A lysine on a target loop sat at the center of this site, with both antibody chains gathered around it. In the starting model, the heavy chain lay against it and met its charge with a glutamate, while a light-chain tyrosine supplied a hydrogen bond. The target was NADPH-dependent 7-cyano-7-deazaguanine reductase from Aquifex aeolicus, and the binder was an antibody Fv. Every structure and outcome here came from predicting the complex and assessing its interface, with nothing measured.

Target sequence: MEAKEKKYGEIEIEKAQLEAWPNPNPERDYMIEITFPEFTCLCPRSGYPDFATIKIRYIPDKYIVELKSLKLWLNKFRNRYISHEAATNEIYQALYDLLKPRFLEVVGDFHPRGNVHTVVRVRSDENYG

Starting design: VH: QVQLVQSGAEVKKPGSSVKVSCKASGGNLRLIAISWVRQAPGQGLEYLGYILIFIGATRYNQKFKGRVTITADKSTSTAYMELSSLRSEDTAVYYCARENFTPTSATALAYWGQGTMVTVSS VL: DVVMTQSPLSLPVTLGQPASISCRSSQSLQTVLGTNLLYWFQQRPGQSPRRLIYKASNRDSGVPDRFSGSGSGTDFTLKISRVEAEDVGVYYCMQDRQSPYTFGQGTKLEIK

Predicted starting complex, target first:
């Protein structure tokens, strides 16, 4: 029998959607940097947790992302089986589609596994140096 | 449910100014961005700029900066476009338009007002 | 500014026949993940513009399926599979890849 009730945080995460707010300074280009240091998802092969710092840098046009909604939405990945590459690209695509920023960079900096350290970087200008 | 209703046609003399209104209804009023586009008779479409009604922030097409002023009244969800020092070449239909904004995307110029004809003649 | 070039500028078509309108941009409209920020509008005589296609190939709600958009990068096409009398008007492409929005010159579709 499924008698267990979900915890408050589990319910909030399940309902979360990315939200936008109006940019107060659309006449100027300026950089917004957001760091989410406790990102987690599940390895598609093993099911073990993967851990990462997600770094988001963008120059807004009309819209900026609402930070509480971003926090909750990123926490939706915690129970998803998803690769490092797919997670980073999905985060990028969702933010780009919502905000249509003048510039966007999303970095997934994943904790080392088996002496391998993976950093996935997606940029709107494709200038990877 | 999304509607953009503009003020009526205007006939103006050279050197005067005109102020066109655009009342927005429906959708998330906090996120409404009203864009202004004009079309001279027999000509194509030309973008002027936008305003975020809720906070009053604007961005202009640089070509029109200094002659066009875009303002808003958030209590009535109304944007205004004012053009000063009118010349005969400013004769055009002036449209307001807004994007379709959903939780997953924004797509450009989805909804258009009916247009406001501004005629500048002596 | 991104320059948008349409061809043809005048397009006489027989009722029931297909029509095709080309739009070319001076720089790529494709994002890093493959989305093309190209839009098509229809302006019937005496009316406001109406959006037909967003993001190169997606029809807006209420747009008949005889309209289709295709292309990527710098080259885009609007097709009407069978032209009807109500399709008379001017068609514009527009880009939203780079501020400011810029439009093509327009293509006037007329029934022969």
């Amino acid at each position: 029998m499924e008698a267990k009730e979900k915890k408050y945080g589990e319910i909030e995460i399940e309902k979360a959607q990315l939200e936008a707010w109006p940019n107060p300074n659309p006449e100027r280009d300026y950089m917004i940097e957001i760091t989410f240091p406790e990102f987690t998802c599940l390895c598609p092969r093993s099911g073990y947790p993967d851990f990462a710092t997600i770094k988001i840098r963008y120059i807004p046009d009309k819209y900026i992302v609402e930070l509480k909604s971003l926090k909750l939405w990123l926490n939706k990945f915690r129970n998803r089986y998803i690769s490092h590459e797919a997670a980073t690209n999905e985060i990028y695509q969702a933010l780009y589609d919502l905000l249509k920023p003048r510039f966007l960079e999303v970095v997934g900096d994943f904790h080392p596994r088996g002496n391998v350290h993976t950093v996935v970087r997606v940029r709107s200008d494709e200038n990877y140096g | 449910q999304v509607q953009l209703v503009q003020s009526g046609a205007e006939v103006k003399k050279p050197g005067s100014s005109v102020k066109v209104s655009c009342k927005a209804s429906g959708g998330n009023l906090r996120l409404i961005a009203i864009s202004w586009v004009r079309q001279a008779p027999g000509q194509g479409l030309e973008y002027l700029g936008y305003i975020l009604i809720f906070i009053g922030a604007t961005r202009y097409n640089q070509k029109f900066k200094g002659r066009v002023t875009i303002t808003a009244d958030k209590s009535t969800s109304t944007a205004y476009m004012e053009l000063s020092s009118l010349r005969s070449e400013d004769t055009a239909v002036y449209y307001c338009a807004r994007e379709n904004f959903t939780p997953t995307s924004a797509t450009a110029l989805a909804y258009w007002g009916q247009g406001t004809m501004v005629t500048v003649s002596s | 500014d991104v320059v948008m070039t349409q061809s043809p500028l005048s397009l006489p078509v027989t009722l029931g026949q297909p029509a095709s309108i080309s739009c070319r941009s001076s720089q790529s409209l494709q994002t890093v993940l493959g989305t093309n920020l190209l839009y098509w509008f229809q302006q019937r005589p005496g009316q406001s513009p109406r959006r037909l296609i967003y993001k190169a190939s997606n029809r807006d709600s209420g747009v008949p399926d005889r309209f289709s958009g295709s292309g990527s990068g710098t080259d885009f096409t609007l097709k009407i599979s069978r032209v009807e009398a109500e399709d008379v008007g001017v068609y514009y492409c527009m880009q939203d890849r780079q501020s400011p929005y810029t439009f093509g010159q327009g293509t006037k579709l007329e029934i022969k």

Numbering runs sequentially along each chain. Antibody residues are marked heavy or light, and unmarked residues belong to the target. Around that lysine, Lys62, the site included a proline-rich stretch from Ala20 to Glu27 and a helix carrying Tyr92 and Asp97. Each variant was built on the best design so far, called the parent sequence.

The first variant was heavy Tyr50Ile + heavy Arg59Gln + light Leu33Arg. Heavy Tyr50 had rested against Pro26 and Lys62 and hydrogen-bonded to Asp61, heavy Arg59 had bonded to the Pro26 backbone, and light Leu33 had touched Tyr92 and Gln93. The predicted loss was large. The antibody could not be placed reliably, so there were no new contacts to interpret. Removing the tyrosine and pushing a charge against the helix were both plausible causes.

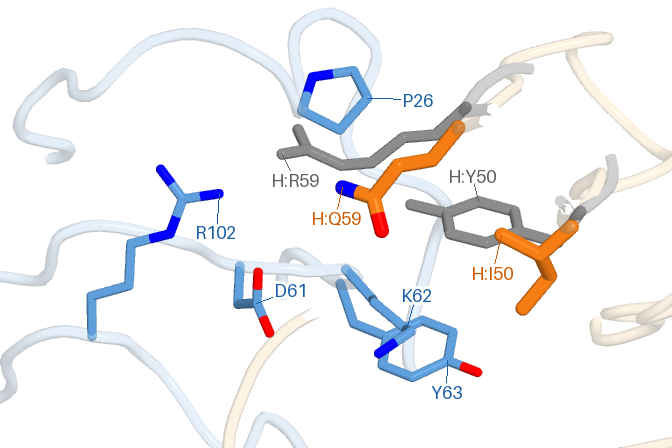
Heavy Arg59Gln + heavy Tyr50Ile near Pro26, Asp61 and Lys62, with old side chains in gray, new ones in orange and target residues in blue. Dashes in these pictures mark polar contacts in a single prediction; some don't hold up in repeat predictions, and the text doesn't count them.

In heavy Phe101His + light Leu33Phe, the outgoing phenylalanine had contacted Ala20, Tyr63 and Leu98, and the leucine had lain against Tyr92 and Gln93. The modelled interface improved, and this became the parent sequence. Heavy His101 stayed on Tyr63 and hydrogen-bonded to the Leu98 backbone, while light Phe33 met Tyr92 and Val122. A polar ring may have suited the end of the helix, and a broad aromatic face its side, though their contributions could not be separated.

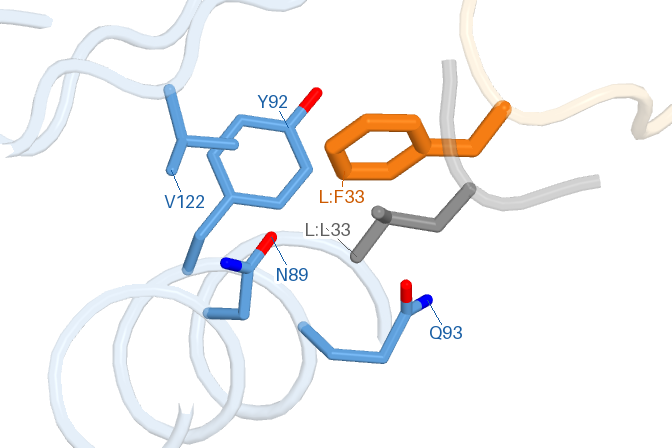
Light Leu33Phe among Asn89, Tyr92, Gln93 and Val122.

Next came heavy Leu52Trp + heavy Thr58Tyr + heavy Ser105Asn. The leucine had sat on Pro22, the threonine had grazed Pro26 and Glu27, and the serine had just reached Asp97. This variant came out behind in the prediction. Heavy Trp52 added contacts with Lys62 and Tyr63, heavy Tyr58 leaned on Glu27, and heavy Asn105 found no consistent partner. The antibody also shifted, and heavy Arg30 lost Trp21 and Pro22, suggesting that the extra bulk displaced existing contacts.

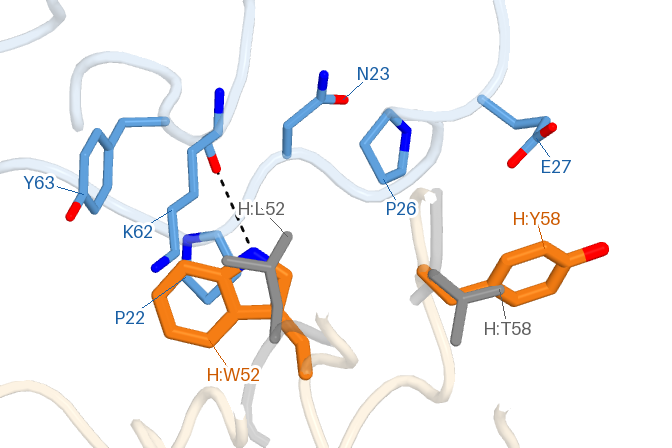
Heavy Leu52Trp + heavy Thr58Tyr with Pro22, Glu27, Lys62 and Tyr63.

Heavy Ser105Gly removed a side chain that had only brushed Asp97. The result was a predicted loss. The glycine remained loosely beside Asp97 and Leu98, but heavy His101 lost its bond to the Leu98 backbone, among other rearrangements. Glycine's extra flexibility may have unsettled the loop carrying both positions.

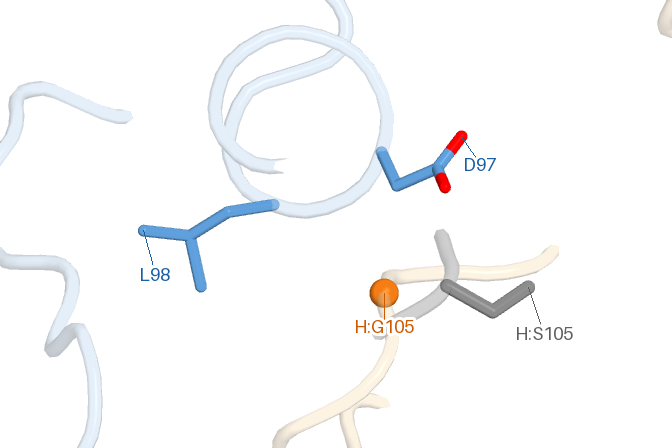
Heavy Ser105Gly beside Asp97 and Leu98.

Heavy Arg30Ile + heavy Leu31Met + heavy Ala106Thr involved two loops. The arginine had covered Trp21 and Pro22, the leucine had touched Ala20, Trp21 and Tyr63, and the alanine had met Lys100 and shared a backbone hydrogen bond with Asp97. The prediction was essentially unchanged, so the parent sequence stayed. Isoleucine and methionine covered much the same surface, and threonine added bonds to the Asp97 and Leu98 backbones. The Trp21 patch apparently did not require a charged partner.

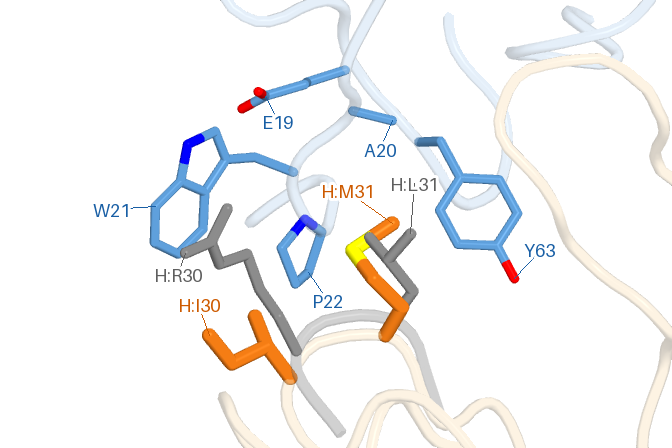
Heavy Leu31Met + heavy Arg30Ile near Ala20, Trp21, Pro22 and Tyr63.

Larger side chains arrived with heavy Ile55Trp + heavy Ala57Ile + heavy Ala106Gln. Heavy Ile55 had rested on Pro22 and Pro24, heavy Ala57 on Pro24 and Pro26, and heavy Ala106 beside Asp97 and Lys100. The modelled interface deteriorated sharply, leaving no trustworthy arrangement of the complex. Crowding against the rigid prolines was a reasonable explanation, although the glutamine could also have contributed.

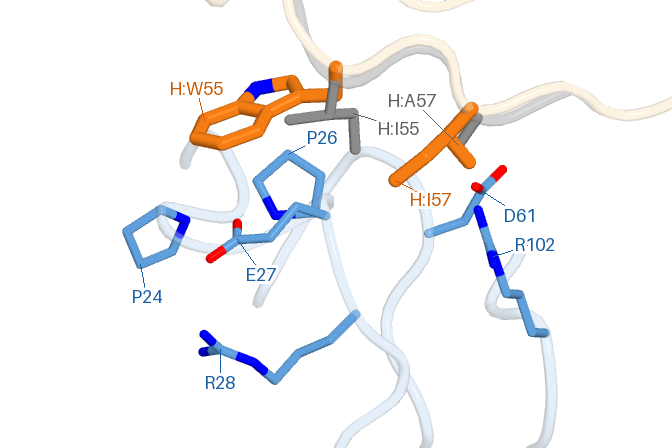
Heavy Ala57Ile + heavy Ile55Trp with Pro24, Pro26 and Glu27.

Light Val32Ile added one carbon to a residue that had touched Ser124, Asp125 and Glu126. It gave a slight predicted gain and was carried forward. The isoleucine settled against Tyr92, whose ring probably suited a hydrocarbon side chain better than the polar loop had.

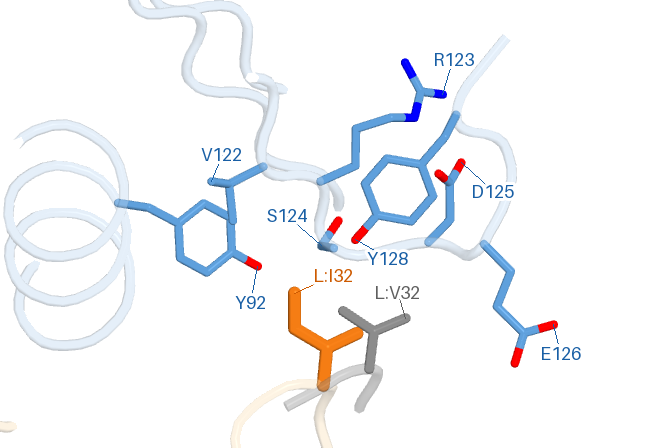
Light Val32Ile with Tyr92, Ser124, Asp125 and Glu126.

Another variant combined heavy Tyr50Trp + heavy Leu52Tyr + light Phe33Leu. The tyrosine had engaged Pro26, Asp61 and Lys62, the leucine Pro22 and Lys62, and the phenylalanine Asn89, Tyr92, Gln93 and Val122. It fell far behind in the prediction, and the antibody's position became uncertain. Bigger rings may have crowded Lys62 while the smaller light-chain residue covered less of the helix.

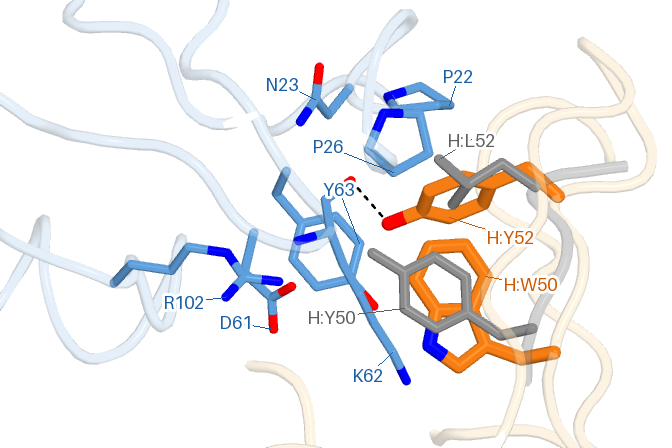
Heavy Leu52Tyr + heavy Tyr50Trp around Pro22, Pro26, Asp61 and Lys62.

Heavy Arg59Phe replaced a residue that had hydrogen-bonded to Pro26 and Glu27 but had also held its positive charge near Arg102. The modelled interface improved slightly, and the mutation joined the parent sequence. The phenylalanine simply lay against Pro26. Relief of charge repulsion, together with the usual fit of aromatic rings on proline, may have outweighed the lost bonds.

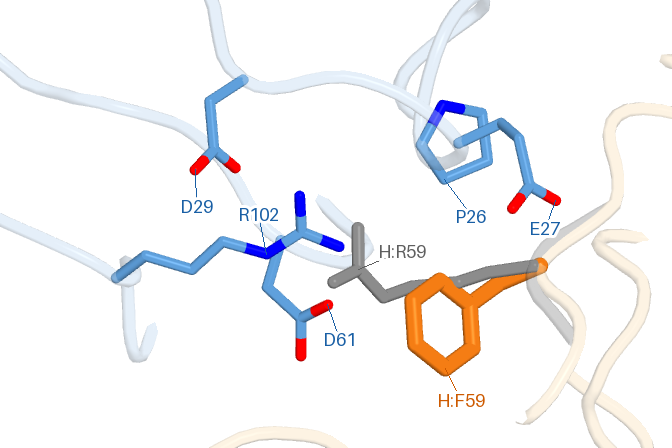
Heavy Arg59Phe beside Pro26, Glu27 and Arg102.

The same stretch changed in heavy Ala57Gly + heavy Thr58Ala + heavy Phe59Tyr. The alanine had contacted Pro24 and Pro26, the threonine had skimmed Pro26 and Glu27, and the phenylalanine had covered Pro26. This came out ahead in the prediction, and all three mutations were kept. The new residues made only glancing contacts. Elsewhere, heavy Tyr50 gained a hydrogen bond to Arg102 while bonds to Tyr63 and Glu27 disappeared, so the contacts did not clearly explain the gain.

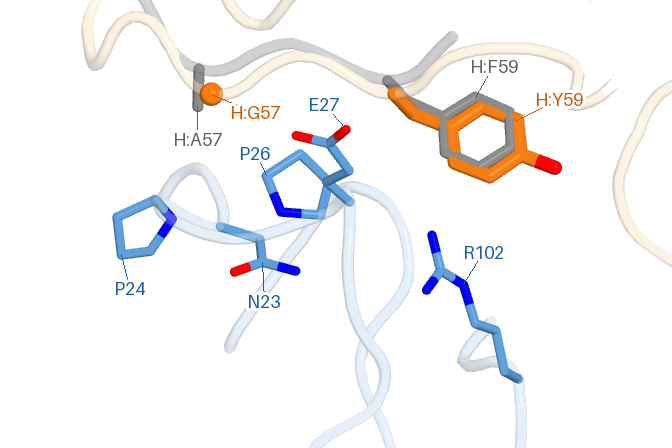
Heavy Ala57Gly + heavy Phe59Tyr near Pro24, Pro26 and Arg102.

Heavy Gly57Ala + heavy His101Phe + light Ile32Val restored three starting residues. The glycine had hovered by Asn23, Pro24 and Pro26, the histidine had engaged Tyr63 and the Leu98 backbone, and the isoleucine had touched Tyr92 and Ser124. The modelled interface deteriorated. Alanine regained the prolines and valine met Tyr92 and Glu126, while phenylalanine contacted Ala20 and Tyr63 but could not hydrogen-bond to Leu98. Losing the polar ring may have mattered, though it was not tested alone.

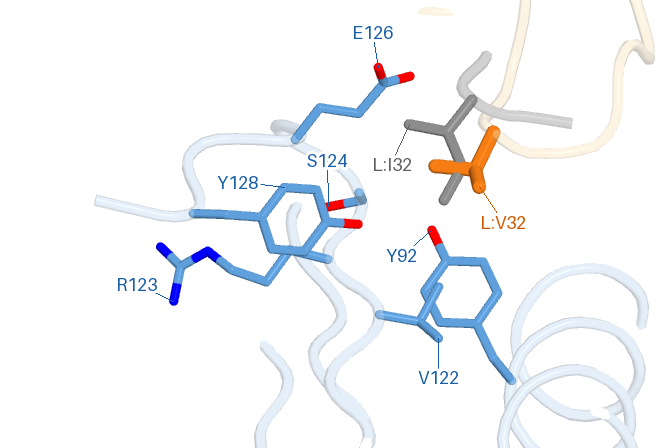
Light Ile32Val near Tyr92, Ser124 and Glu126.

In heavy Arg30Ile + heavy Gly57Ala + heavy Ala108Pro, the arginine had lain on Trp21 and Pro22, the glycine had skimmed the proline loop, and the alanine had lacked a lasting target contact. The prediction held about level, and nothing was carried forward. Isoleucine kept the arginine's partners, heavy Ala57 reached Pro24 and Pro26, and heavy Pro108 stayed uninvolved. The bonds from heavy Tyr50 to Arg102 and from heavy His101 to Leu98 vanished as others formed, suggesting that neither was indispensable.

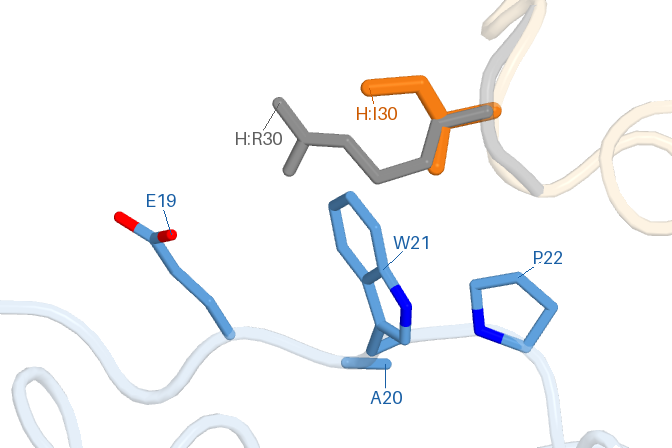
Heavy Arg30Ile beside Ala20, Trp21 and Pro22.

Heavy Arg30Ile + heavy Phe54Tyr + light Ile32Val altered the arginine on Trp21 and Pro22, a phenylalanine also on Trp21, and the isoleucine on Tyr92 and Ser124. There was no appreciable predicted gain or loss, and the parent sequence stood. Both heavy-chain replacements kept their contacts, while the valine retained only Ser124. The Trp21 patch seemed tolerant of different side chains so long as they covered it.

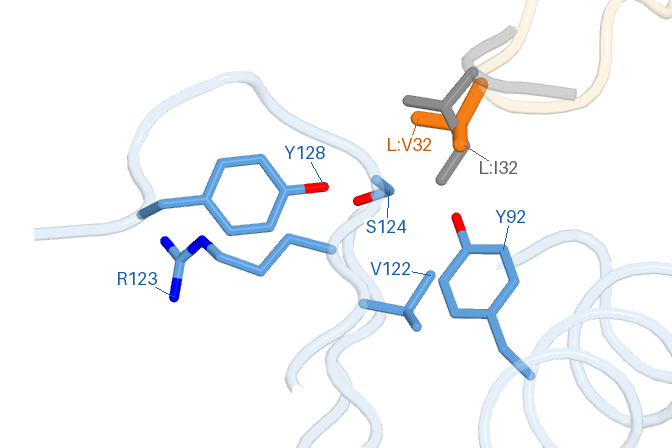
Light Ile32Val with Tyr92, Val122 and Ser124.

With heavy Gly57Ala + heavy His101Phe + light Phe33Leu, the mutations fell on the glycine near the prolines, the histidine at Tyr63 and Leu98, and the phenylalanine spanning Asn89, Tyr92, Gln93 and Val122. A large predicted loss followed, with no dependable placement of the antibody. The same heavy-chain pair had cost less alongside light Ile32Val, which pointed to the ring of light Phe33 as an important support in this parent sequence.

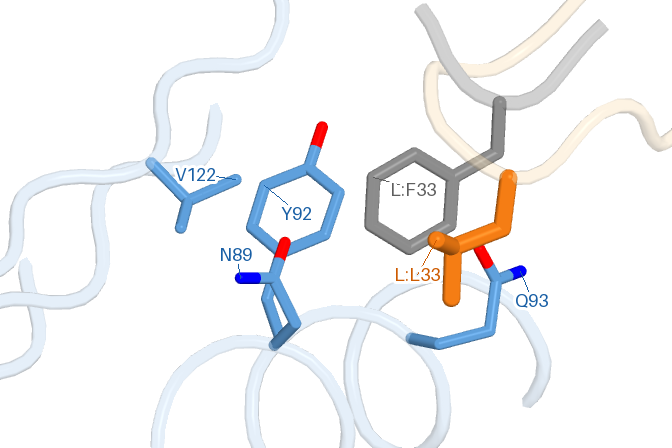
Light Phe33Leu among Asn89, Tyr92, Gln93 and Val122.

Then came heavy Tyr59Gln + light Leu37Trp + light Ser99Glu. The tyrosine had grazed Pro26 and Arg102, the leucine had leaned on Lys100, and the serine had been just within reach of Asp61 and Arg102. The modelled interface deteriorated badly, and no convincing complex emerged. Tryptophan may have crowded Lys100, or glutamate may have been repelled by Asp61, but no single cause could be assigned.

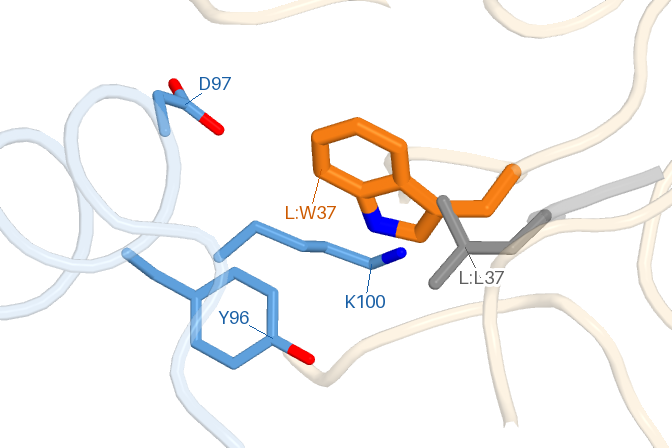
Light Leu37Trp near Tyr96, Asp97 and Lys100.

Heavy Pro103Leu changed a loop residue in faint contact with Gln17, Leu18 and Leu98. It came out behind in the prediction. Leucine engaged those residues no more firmly, and the bonds from heavy His101 to Leu98 and from heavy Tyr50 to Arg102 gave way to other contacts. The proline's value probably lay in holding the loop's shape.

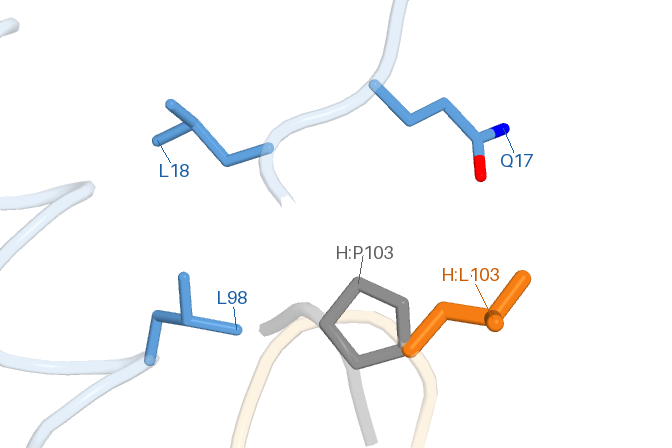
Heavy Pro103Leu beside Gln17, Leu18 and Leu98.

Heavy Arg30Ile + heavy Ala33Val + heavy Glu99Asp replaced the arginine on Trp21 and Pro22, along with two residues touching Lys62. By this point the glutamate no longer made its original salt bridge. The modelled interface improved, making this the new parent sequence. Heavy Asp99 formed a salt bridge with Lys62, heavy Val33 reached both Lys62 and Tyr63, and heavy Ile30 stayed on Trp21. Since heavy Arg30Ile had appeared only in neutral variants before, a closer fit around the lysine was the likelier source of the gain.

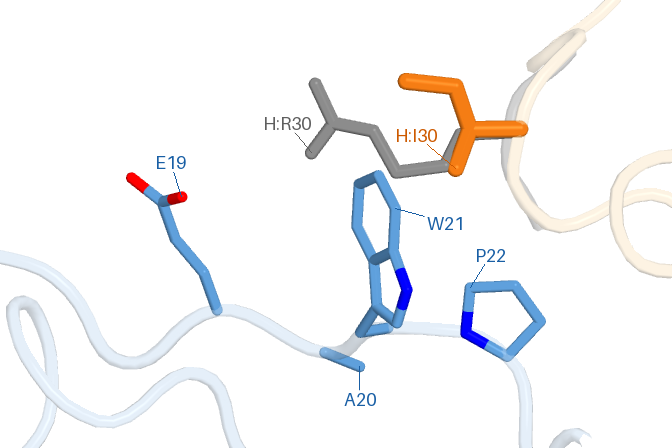
Heavy Arg30Ile with Glu19, Ala20, Trp21 and Pro22.

That variant was the best overall, far ahead of the starting design in the prediction and with a confidently modelled interface. Its heavy chain carried Arg30Ile + Ala33Val + Ala57Gly + Thr58Ala + Arg59Tyr + Glu99Asp + Phe101His, and its light chain carried Val32Ile + Leu33Phe.

Final design: VH: QVQLVQSGAEVKKPGSSVKVSCKASGGNLILIVISWVRQAPGQGLEYLGYILIFIGGAYYNQKFKGRVTITADKSTSTAYMELSSLRSEDTAVYYCARDNHTPTSATALAYWGQGTMVTVSS VL: DVVMTQSPLSLPVTLGQPASISCRSSQSLQTIFGTNLLYWFQQRPGQSPRRLIYKASNRDSGVPDRFSGSGSGTDFTLKISRVEAEDVGVYYCMQDRQSPYTFGQGTKLEIK

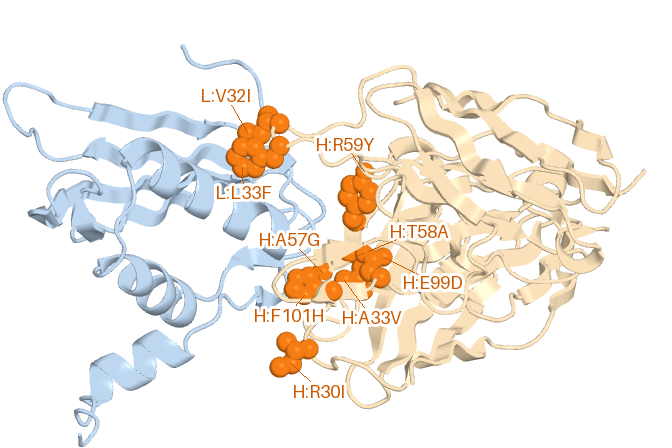
The whole final complex, with the target in pale blue, the binder in pale orange and side chains that differ from the start as orange spheres.

The predictions favored a binder that enclosed Lys62 closely, with a short acid at heavy 99, modest hydrophobic side chains at heavy 33 and heavy 52, and hydrogen-bonding tyrosines at heavy 50 and light 101. Along the helix, they favored an aromatic ring at light 33 and, more mildly, isoleucine at light 32. Heavy His101 supplied a polar ring between Tyr63 and Leu98, while light Asp96 paired with Lys100. The Trp21 patch accepted varied nonpolar cover from heavy 30, 31 and 54, and Pro26 was best served by an uncharged aromatic at heavy 59.

The features to avoid, mostly inferred from combined mutations, were extra bulk at heavy 50, 52, 55 and 57 or light 37, a positive charge beside Arg102, and a smaller or charged residue at light 33. The predictions also favored keeping heavy Pro103 and heavy Ser105, where single mutations brought losses even though both residues hardly reached the target.